The target is the heme/copper-type cytochrome/quinol oxidase subunit 2 from Gammaproteobacteria, and the sequence used here may be only one domain of it. Subunits of this family belong to respiratory enzymes that pass electrons to oxygen.

Target sequence: MPTFAIDIRDHLFYPSELVIPADTKVKIIVSNLDPTPEEFESYELNREKVIMGGASATIFLGPLEPGVYPFFGEFNPKTAQGTVRVEP

The binder is an antibody Fv, made of a heavy-chain variable domain (VH) and a light-chain variable domain (VL). Residues are numbered sequentially along each chain.

Starting binder, VH then VL: VH: QVQLVQSGAEVKKPGASVKVSCRASGYIFDDTLISWVRQAPGQGLEWMGWIQFGPVGKDYSQKLQGRVTMTTDTSTNTVYMELRTLQSDDTAVYYCARYDDDGSISRKKDGDLVWGQGTTVTVSS VL: DVVMTQSPLSLPVTLGQPASISCRSSQSYPPRPLLGQLNWFQQGPGQSPRRLIYKGTNRASGVPDRFSGSGSGTDFTLKISRVEAEDVGVYYCMQGYLNPFTFGGGTKVEIK

Structure prediction before any mutation:
């Protein structure tokens, strides 16, 4: 299973755009490097996961059709924004 | 179904240490997070800290930092909470708690919070 | 430390009537996420606590819809629309945003 990483730091996601293959189940490890909690939340991906400051969480996605799927952190929604871009 | 089973009651003298275990049954993910909360007799709840099983995150209450250590044993799905330099005001019931996963391999959202049965620690001379 | 102040400390209620418990934090969280780490717990006599409300307004699984959470700023409320006998116990709010995470002092609900 392909594995990807996202870091949360200074209330931002790194990378802010994650590229994954279509029709493939993937694993995303989200590591919160900030001292306060943050969230990986997406209506389009049907995901909502709180990640404690200093913790990491595993999020499984797919299989997904090609497209762009936004996500955000509800604790810092103006800065903690990103997308998952799904490619054929 | 996830369950948390804690070690039995303990009686300690001031200055000693106590190590309480919390064993999770059922499926455990690497990022499973166990919190510890205590309750002195007739009093409210106090958060102590949390620890994860896999790639290890942890955080201890600033009020207890320096006296508390949490560790995991992934081979037995057990978390240990050790509190050192015990005093009489450390007398309490100690609870562990974790989110109950929804049982889906997708892990879409957090489940409910599941609690251990509590471990009574009495500190008296 | 963020102090969580509950009122009332003791709440005698009549079966079938509404009840309301207040919780106030000593400092603000970021506006939108203030509810995001506010929890409400119930603890029956001789029992472990159980979570009723998480993220300020979400009911935990198995919690009846007569329980609801709300709030803004530093003021948060748990409501029971119609109190039942099983609702007796001590209720605690908790903030899980800033270390140390802190609980309110508790509100004892009992049938009068």
């Amino acid at each position: 299973m392909p594995t990807f990483a996202i870091d949360i730091r200074d209330h931002l996601f790194y990378p802010s755009e994650l590229v994954i293959p279509a029709d493939t189940k993937v694993k995303i490890i989200v590591s919160n490097l900030d001292p306060t909690p943050e969230e990986f939340e997406s209506y389009e991906l049907n995901r909502e996961k709180v990640i404690m400051g200093g913790a990491s969480a595993t999020i499984f996605l797919g299989p997904l059709e090609p497209g762009v799927y936004p996500f955000f952190g509800e604790f810092n929604p103006k800065t903690a924004q990103g997308t998952v871009r799904v490619e054929p | 179904q996830v369950q948390l089973v804690q070690s039995g009651a303990e009686v300690k003298k001031p200055g000693a240490s106590v190590k309480v275990s919390c064993r999770a049954s059922g499926y455990i993910f690497d990022d499973t997070l166990i919190s510890w909360v205590r309750q002195a007799p007739g009093q409210g709840l106090e958060w102590m800290g949390w620890i994860q099983f896999g790639p290890v995150g942890k955080d201890y209450s600033q009020k207890l930092q320096g006296r508390v250590t949490m560790t995991t044993d992934t081979s037995t799905n057990t978390v240990y909470m050790e509190l050192r330099t015990l005093q009489s005001d450390d007398t309490a019931v100690y609870y562990c708690a974790r989110y109950d996963d929804d049982g889906s391999i997708s892990r879409k959202k957090d489940g409910d919070l599941v609690w251990g049965q509590g471990t009574t620690v009495t500190v008296s001379s | 430390d963020v102090v969580m102040t509950q009122s009332p400390l003791s709440l005698p209620v009549t079966l079938g009537q509404p009840a309301s418990i207040s919780c106030r934090s000593s400092q603000s969280y970021p506006p939108r996420p203030l509810l995001g780490q506010l929890n409400w717990f119930q603890q029956g006599p001789g029992q472990s606590p159980r979570r009723l409300i998480y993220k300020g307004t979400n009911r935990a699984s198995g919690v009846p819809d007569r329980f609801s959470g709300s709030g803004s700023g530093t003021d948060f409320t748990l409501k029971i629309s119609r109190v039942e006998a099983e609702d007796v116990g001590v209720y605690y709010c908790m903030q899980g945003y800033l270390n140390p995470f802190t609980f309110g002092g508790g509100t004892k609900v009992e049938i009068k």

Every structure and every binding outcome described here comes from a structure prediction model; none of it was measured in a laboratory.

The site on the target is a patch of strands and loops with a mixed character. Glu39, Glu48 and Glu74 give it negative charge, with Lys49 as a positive neighbor. Pro37, Met52 and Phe75 offer greasy surface, and the run from Ala55 to Thr58 is made of small residues. In the starting model, VH meets the small residues through Asp31, Trp50 and Gln52, while its third loop, CDR-H3, lies near Glu48 and Lys49. VL places Gln37 and Tyr97 against Pro37 and Phe75 of the target, Phe101 against Met52, and Lys55 among the three glutamates. This design is the first baseline.

The first mutant carries two VH substitutions, Asp31 to Asn and Gly57 to Pro. Asp31, in CDR-H1, rests on target Ala57 and its side chain hydrogen-bonds to the backbone of Thr58. Gly57, in CDR-H2, only grazes Gly54. The mutant underperforms the baseline in silico, so the baseline stays. Asn31 now hydrogen-bonds to Ser56 and Thr58, and Pro57 grazes Gly54 as glycine did. Asn lacks the negative charge of Asp, which may matter, but the pair cannot be separated.

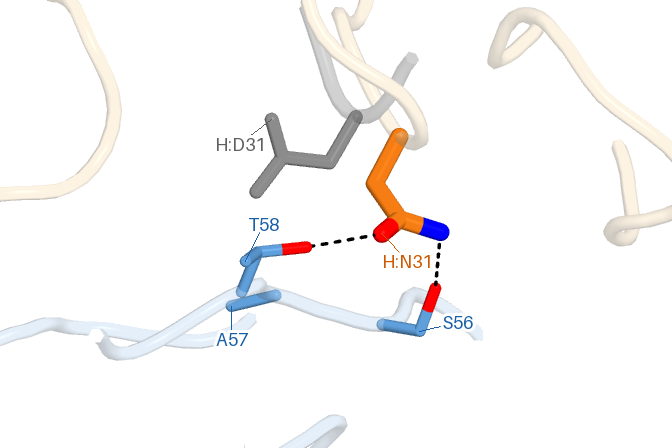
VH Asp31 to Asn near target Ser56, Ala57 and Thr58, with the old side chain in gray, the new one in orange and the target's residues in blue. Throughout, dashed lines are the polar contacts of just the one model drawn; a bond that most other predictions lack is treated as absent in the text.

Next come Lys108 to Asp in VH and Pro33 to Ala in VL. Lys108, in CDR-H3, pairs with Glu48 of the target through a backbone-to-backbone hydrogen bond; Pro33, in CDR-L1, has no lasting contact. The predicted effect is neutral, and the baseline is kept. Asp108 loses the link to Glu48, while Ala33 gains a glancing touch on Phe75. Apparently the model does not depend on that one backbone bond.

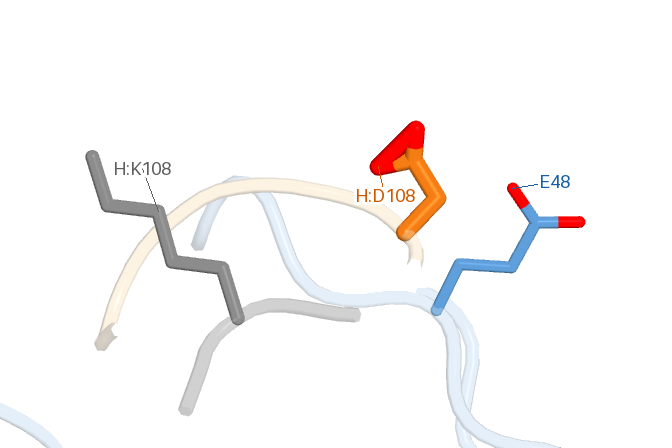
VH Lys108 to Asp near target Glu48, with the old binder laid onto the new pose.

Another mutant joins Trp50 to Phe in VH with Tyr97 to Ile in VL. Trp50, in CDR-H2, covers target Met52 and Ala55; Tyr97, in CDR-L3, lies against Thr36, Pro37 and Phe75. In silico this mutant underperforms by a wide margin, and the baseline stands. The model no longer settles on a reliable placement, so no new contacts can be read. Both substitutions shrink a large aromatic side chain, a plausible cause, though the blame cannot be divided.

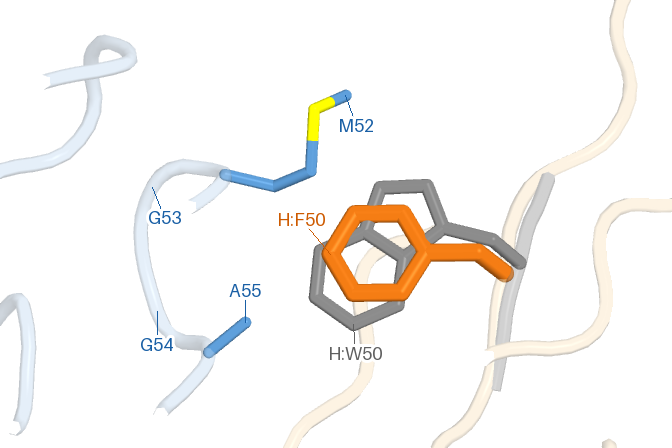
VH Trp50 to Phe near target Met52, Gly53, Gly54 and Ala55.

Tyr97 of VL is then tested alone, as Tyr97 to Leu, against the same three target residues. The predicted effect is strongly negative, and the baseline is unchanged. Leu97 still rests on Thr36 and Pro37 but no longer reaches Phe75. Since leucine is greasy too, the likely loss is the aromatic ring, which suits a neighbor such as Phe75.

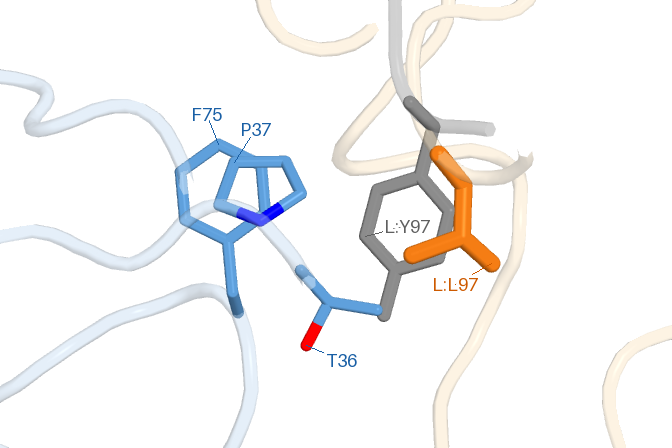
VL Tyr97 to Leu near target Thr36, Pro37 and Phe75.

Two small positions are enlarged together: Gly57 to Tyr in VH and Pro33 to Phe in VL. Gly57 grazes Gly54 of the target, and Pro33 has no steady partner. This mutant falls far below the baseline in silico and is set aside. The predicted placement is unreliable, leaving no contacts to compare. Added bulk is a reasonable suspect, but which substitution does the harm is unknown.

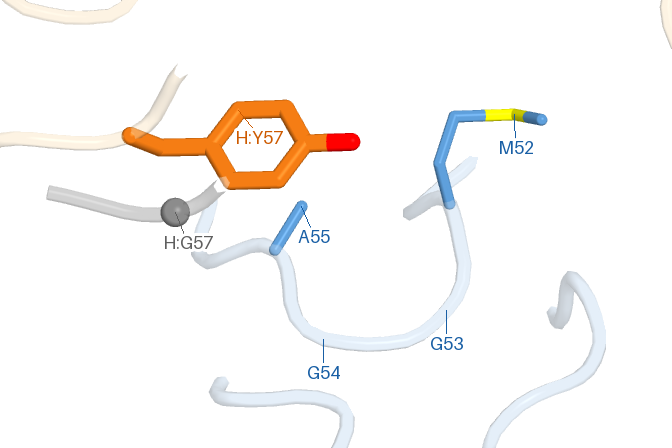
VH Gly57 to Tyr near target Met52, Gly53, Gly54 and Ala55.

Charge is the subject of the next mutant, which has Asp110 to Gly in VH and Lys55 to Asn in VL. Asp110, in CDR-H3, forms a salt bridge with Lys49 of the target; Lys55, in CDR-L2, forms salt bridges with Glu39, Glu48 and Glu74. The predicted effect is strongly negative, and the baseline holds. Again the model finds no dependable pose. Both substitutions remove a charge that had an opposite partner, which probably explains the result, although the two shares cannot be told apart.

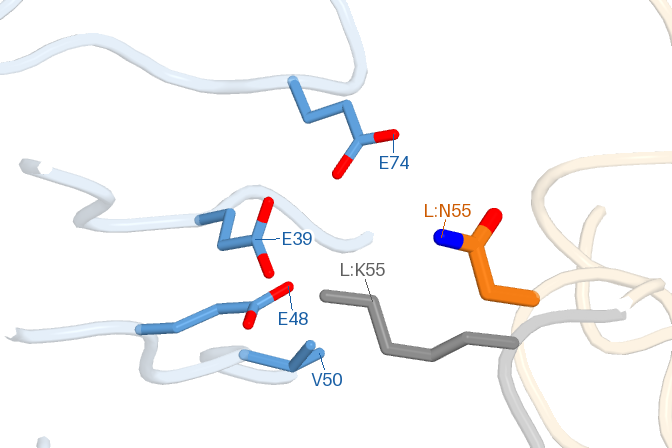
VL Lys55 to Asn near target Glu39, Glu48, Val50 and Glu74, with the variant laid onto the earlier design's pose.

A single substitution follows in CDR-H2 of VH, Pro55 to Val. Pro55 makes only marginal contact with Ser56 of the target. The mutant outperforms the baseline in silico and becomes the new baseline. Val55 now sits firmly against Ser56. Elsewhere in VH, Asp30 forms a salt bridge with target Lys27, the backbone of Asp101 hydrogen-bonds to Lys49, and Gly103 pairs with Glu48 backbone to backbone. The closer greasy contact may help, but so may these additions.

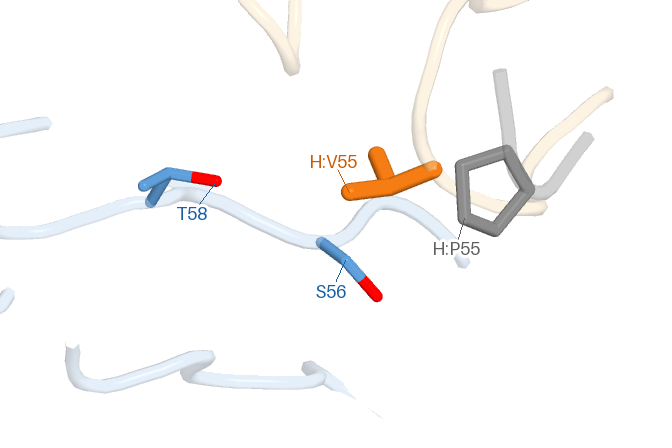
VH Pro55 to Val near target Ser56 and Thr58.

On this Val55 baseline, the next mutant has Asp31 to Gly and Ser104 to Arg, both in VH. Asp31 now forms a salt bridge with target Lys49 besides its contacts with Ala57 and the Thr58 backbone, and Ser104, in CDR-H3, hydrogen-bonds to Asn46. The mutant underperforms badly in silico, so Val55 remains the baseline. The binder shifts on the target: Gly31 merely brushes Ala5, Arg104 lies on the target's Leu33, and the contact of Val55 with Ser56 disappears. Glycine has no side chain to replace the charge of Asp31, a likely part of the loss, but Arg104 may contribute.

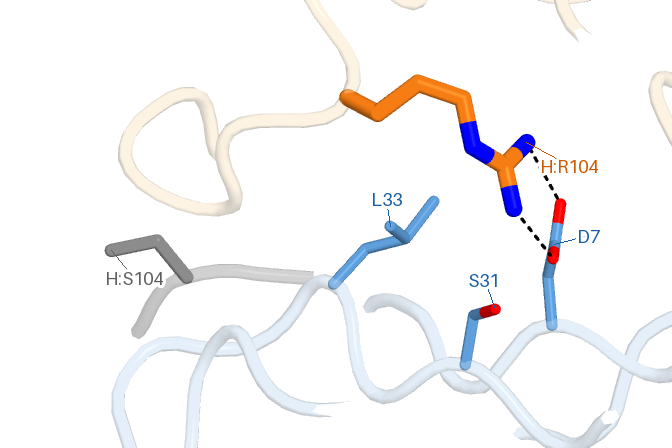
VH Ser104 to Arg near target Asp7, Ser31 and Leu33, with the old binder laid onto the new pose.

Two neighbors in CDR-H3 of VH change next, Ile105 to Asn and Ser106 to Ile. Ile105 hydrogen-bonds to Asn46 of the target through its backbone and lies against Asn46, Arg47 and Glu48; Ser106 also hydrogen-bonds to Asn46. The predicted effect is positive, and the double mutant is the new baseline. Asn105 pairs with the Glu48 backbone, rests on Lys49, and hydrogen-bonds through its side chain to the Thr58 backbone. Ile106 makes only light contact with Asn46 and Arg47. Nearby, Arg107 gains a salt bridge with Glu41, contact with Tyr43 and a backbone pairing with Asn46, while the salt bridges of Asp30 and Asp31 are lost. A polar side chain at 105 seems to suit this polar stretch, though the pair was never split.

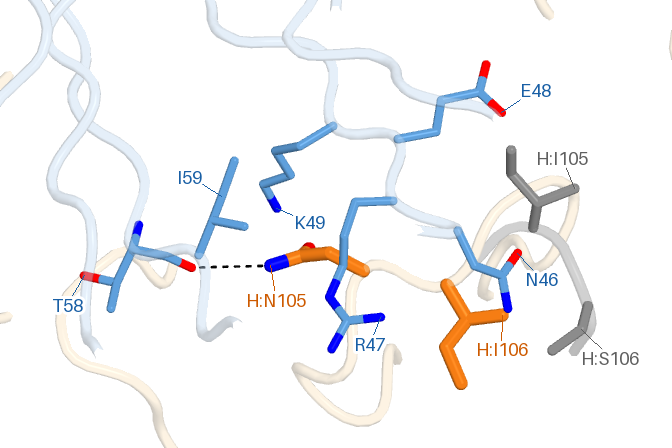
VH Ile105 to Asn and Ser106 to Ile near target Asn46, Arg47, Glu48, Lys49, Thr58 and Ile59, with the old binder laid onto the new pose.

The next mutant puts acids in the same loop, with Ser104 to Glu and Arg107 to Asp in VH. Ser104 now only skims Arg47 of the target, whereas Arg107 bridges to Glu41, covers Tyr43, Asn46, Arg47 and Glu48, and pairs with the Asn46 backbone. In silico the mutant is far weaker than the baseline, which is retained. Asp107 keeps just a slight touch on Glu48, and Asn105 loses its listed contacts, even though Asp31 and Asp101 gain salt bridges with Lys49. Reversing the charge at 107 beside target glutamates is the probable fault, with Glu104 not excluded.

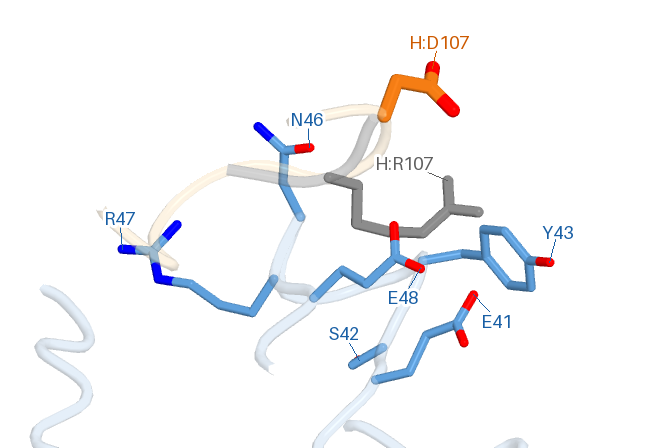
VH Arg107 to Asp near target Glu41, Ser42, Tyr43, Asn46, Arg47 and Glu48.

In CDR-H1 of VH, Leu33 to Ala is tried alone. Leu33 makes slight contact with Met52 of the target. The predicted effect is negative, and the baseline does not move. Ala33 still touches Met52 lightly, but Phe101 of VL no longer rests on it; Asp101 of VH gains a salt bridge with Lys49. The smaller side chain probably leaves Met52 less well covered.

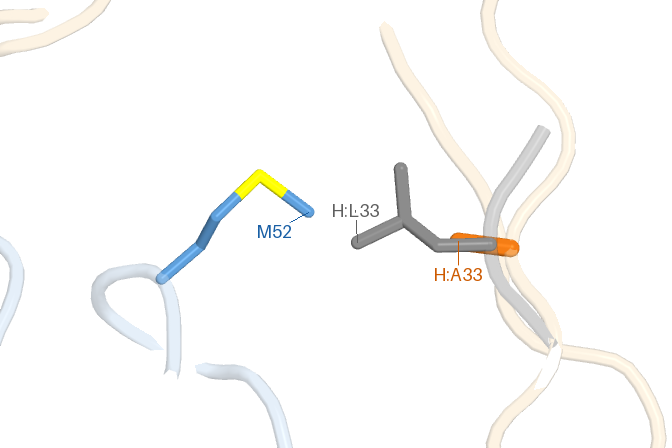
VH Leu33 to Ala near target Met52.

Ser104 to Asn and Ile106 to Leu, both in VH, come next. Each old residue has only light contact, Ser104 with target Arg47 and Ile106 with Asn46 and Arg47. The mutant performs about as well as the baseline in silico and is not carried forward. The backbone of Asn104 hydrogen-bonds to Arg47, and Leu106 adds a faint touch on Glu48. Both changes are conservative in size or polarity, which fits the small effect.

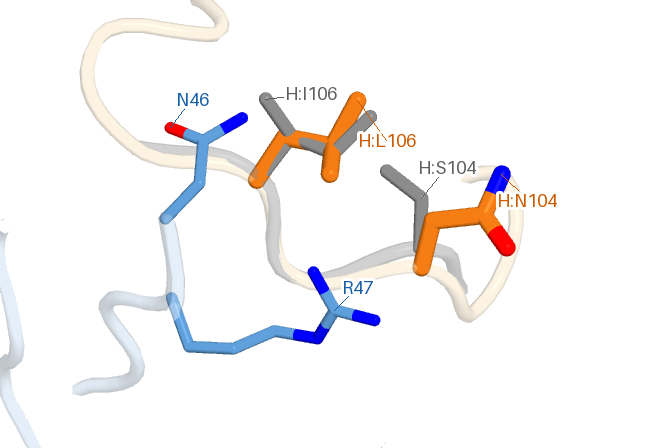
VH Ser104 to Asn and Ile106 to Leu near target Asn46 and Arg47.

Phe101 to Met, in CDR-L3 of VL, is another single substitution. Phe101 lies against Met52 of the target. The mutant underperforms the baseline by a large margin in silico and is dropped. Yet Met101 also lies against Met52, and Asp30 of VH even regains its salt bridge with Lys27. The contacts do not explain the loss; the missing aromatic ring is the obvious candidate.

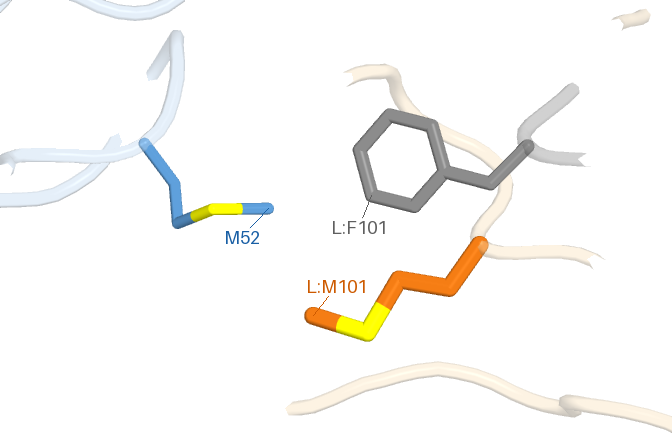
VL Phe101 to Met near target Met52.

Pro31 to Ala, in CDR-L1 of VL, alters a residue with no steady contact to the target. The predicted effect is negligible, and the baseline is kept. Ala31 has no steady contact either, so little change is unsurprising.

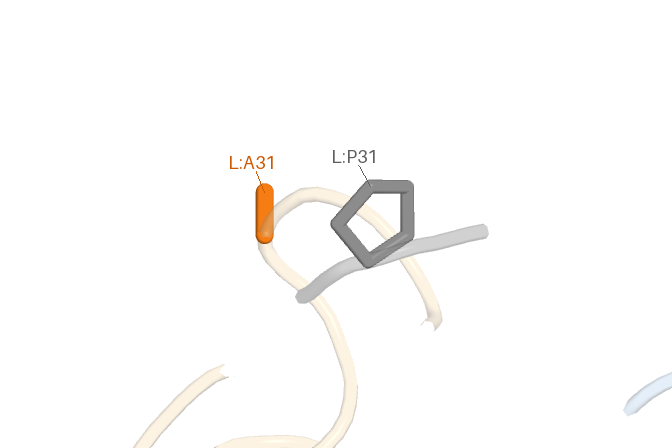
VL Pro31 to Ala, with the old binder laid onto the new pose and no target residue close enough to be drawn.

Arg107 to Asn in VH is now combined with Phe101 to Ser in VL. Arg107 holds its salt bridge with target Glu41 and its broad contacts around it, and Phe101 covers Met52. This mutant is much worse than the baseline in silico, and the baseline remains. The pose shifts: Asn107 only grazes Asn46, Ser101 has no steady contact, and Lys55 of VL loses its bridges to Glu39 and Glu48. Asn lacks the positive charge and Ser the greasy ring, so either loss could be responsible.

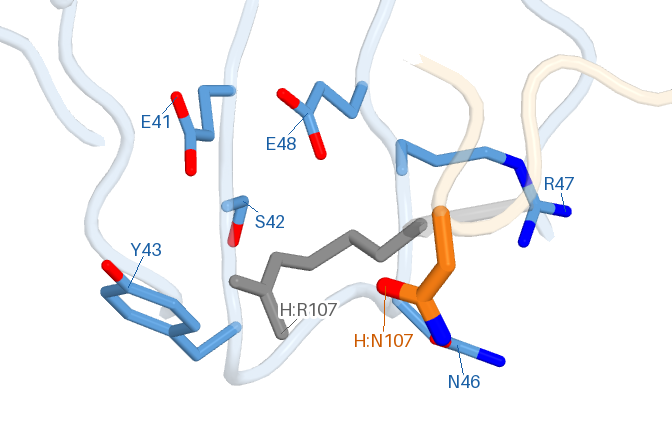
VH Arg107 to Asn near target Glu41, Ser42, Tyr43, Asn46, Arg47 and Glu48.

The next pair enlarges two side chains, Val55 to Phe in VH and Gly36 to Leu in VL. Val55 rests on Ser56 of the target; Gly36, in CDR-L1, just grazes Phe75. The mutant outperforms the baseline in silico and replaces it. Phe55 reaches Ile29 and Ala57 as well as Ser56, and Leu36 lies against Glu74 and Phe75. More greasy surface is covered at both places, a likely benefit that cannot be assigned to either alone.

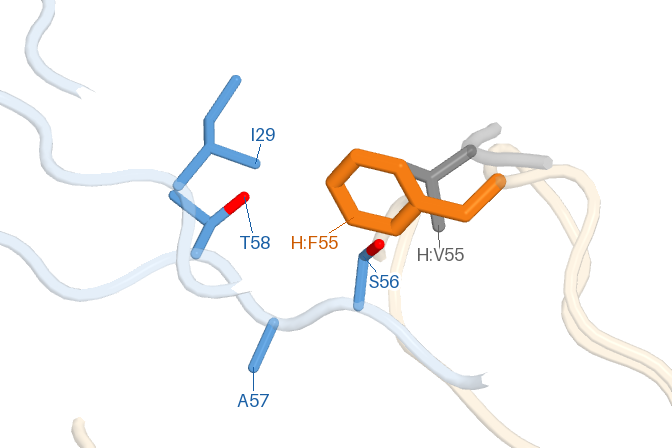
VH Val55 to Phe near target Ile29, Ser56, Ala57 and Thr58.

On this baseline, VH receives Asp31 to Glu and Gly57 to Val. Asp31 touches target Ala57 and hydrogen-bonds to the Thr58 backbone, and Gly57 skims Gly54. The predicted effect is strongly negative, so the baseline stands. Glu31 keeps the old contacts and adds others with Thr58, but Phe55 loses Ile29 and Ala57. The extra length of Glu or the bulk of Val may disturb that fit; the data cannot say which.

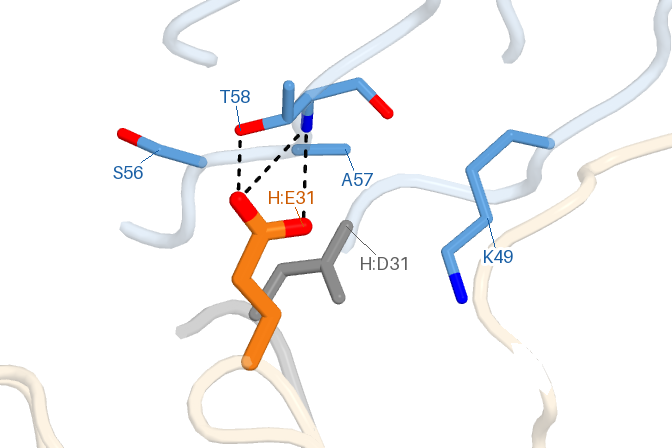
VH Asp31 to Glu near target Lys49, Ser56, Ala57 and Thr58.

The remaining mutant has Trp50 to Ser in VH and Leu36 to Tyr in VL. Trp50 covers Met52 and Ala55 of the target, and Leu36 rests on Glu74 and Phe75. It falls far short of the baseline in silico and is rejected. Ser50 barely meets Met52, while Tyr36 keeps both partners of Leu36; Phe55 also loses Ile29. The small, polar Ser is the likelier weakness, though Tyr36 is not cleared.

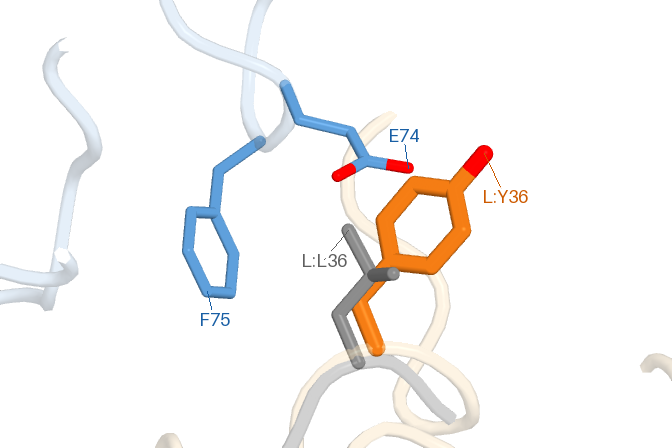
VL Leu36 to Tyr near target Glu74 and Phe75.

The best design is therefore the baseline with Phe55, Asn105 and Ile106 in VH and Leu36 in VL. It is predicted to far outperform the starting design, and its modelled interface is confident.

Final binder, VH then VL: VH: QVQLVQSGAEVKKPGASVKVSCRASGYIFDDTLISWVRQAPGQGLEWMGWIQFGFVGKDYSQKLQGRVTMTTDTSTNTVYMELRTLQSDDTAVYYCARYDDDGSNIRKKDGDLVWGQGTTVTVSS VL: DVVMTQSPLSLPVTLGQPASISCRSSQSYPPRPLLLQLNWFQQGPGQSPRRLIYKGTNRASGVPDRFSGSGSGTDFTLKISRVEAEDVGVYYCMQGYLNPFTFGGGTKVEIK

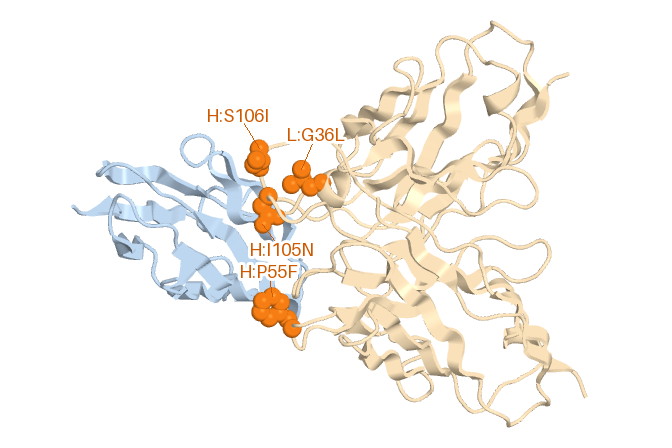
The whole final complex, with the target in pale blue, the binder in pale orange and the side chains that differ from the start as orange spheres.

Taken together, the predictions favor a binder that matches each part of this patch with its own chemistry. Around target Met52, Pro37 and Phe75 they favor aromatic residues: Tyr97 and Phe101 of VL each fail when replaced singly by a greasy, non-aromatic residue, and Trp50 of VH does poorly in both pairs that change it. Leu33 of VH is better left large than cut to Ala. At VH position 55, Val improves on Pro, and Phe, tested together with Leu36 of VL, does better still beside Ile29, Ser56 and Ala57.

Charge needs equal care. Near the target's glutamates, the predictions favor a positive side chain at VH Arg107 and VL Lys55, though every test of these came in a pair. Asp110 of VH, opposite Lys49 in the starting model, carries the same caveat. Asp31 of VH is best kept, since Asn, Gly and Glu all accompany losses, and Asn105 appears to suit the polar edge by Glu48 and Thr58. What to avoid is bulk or rigidity at Gly57 of VH, where Pro, Tyr and Val all appear in losing pairs, and negative charge facing the glutamates. VL Pro31, which lies away from the target, tolerates Ala and offers little to gain.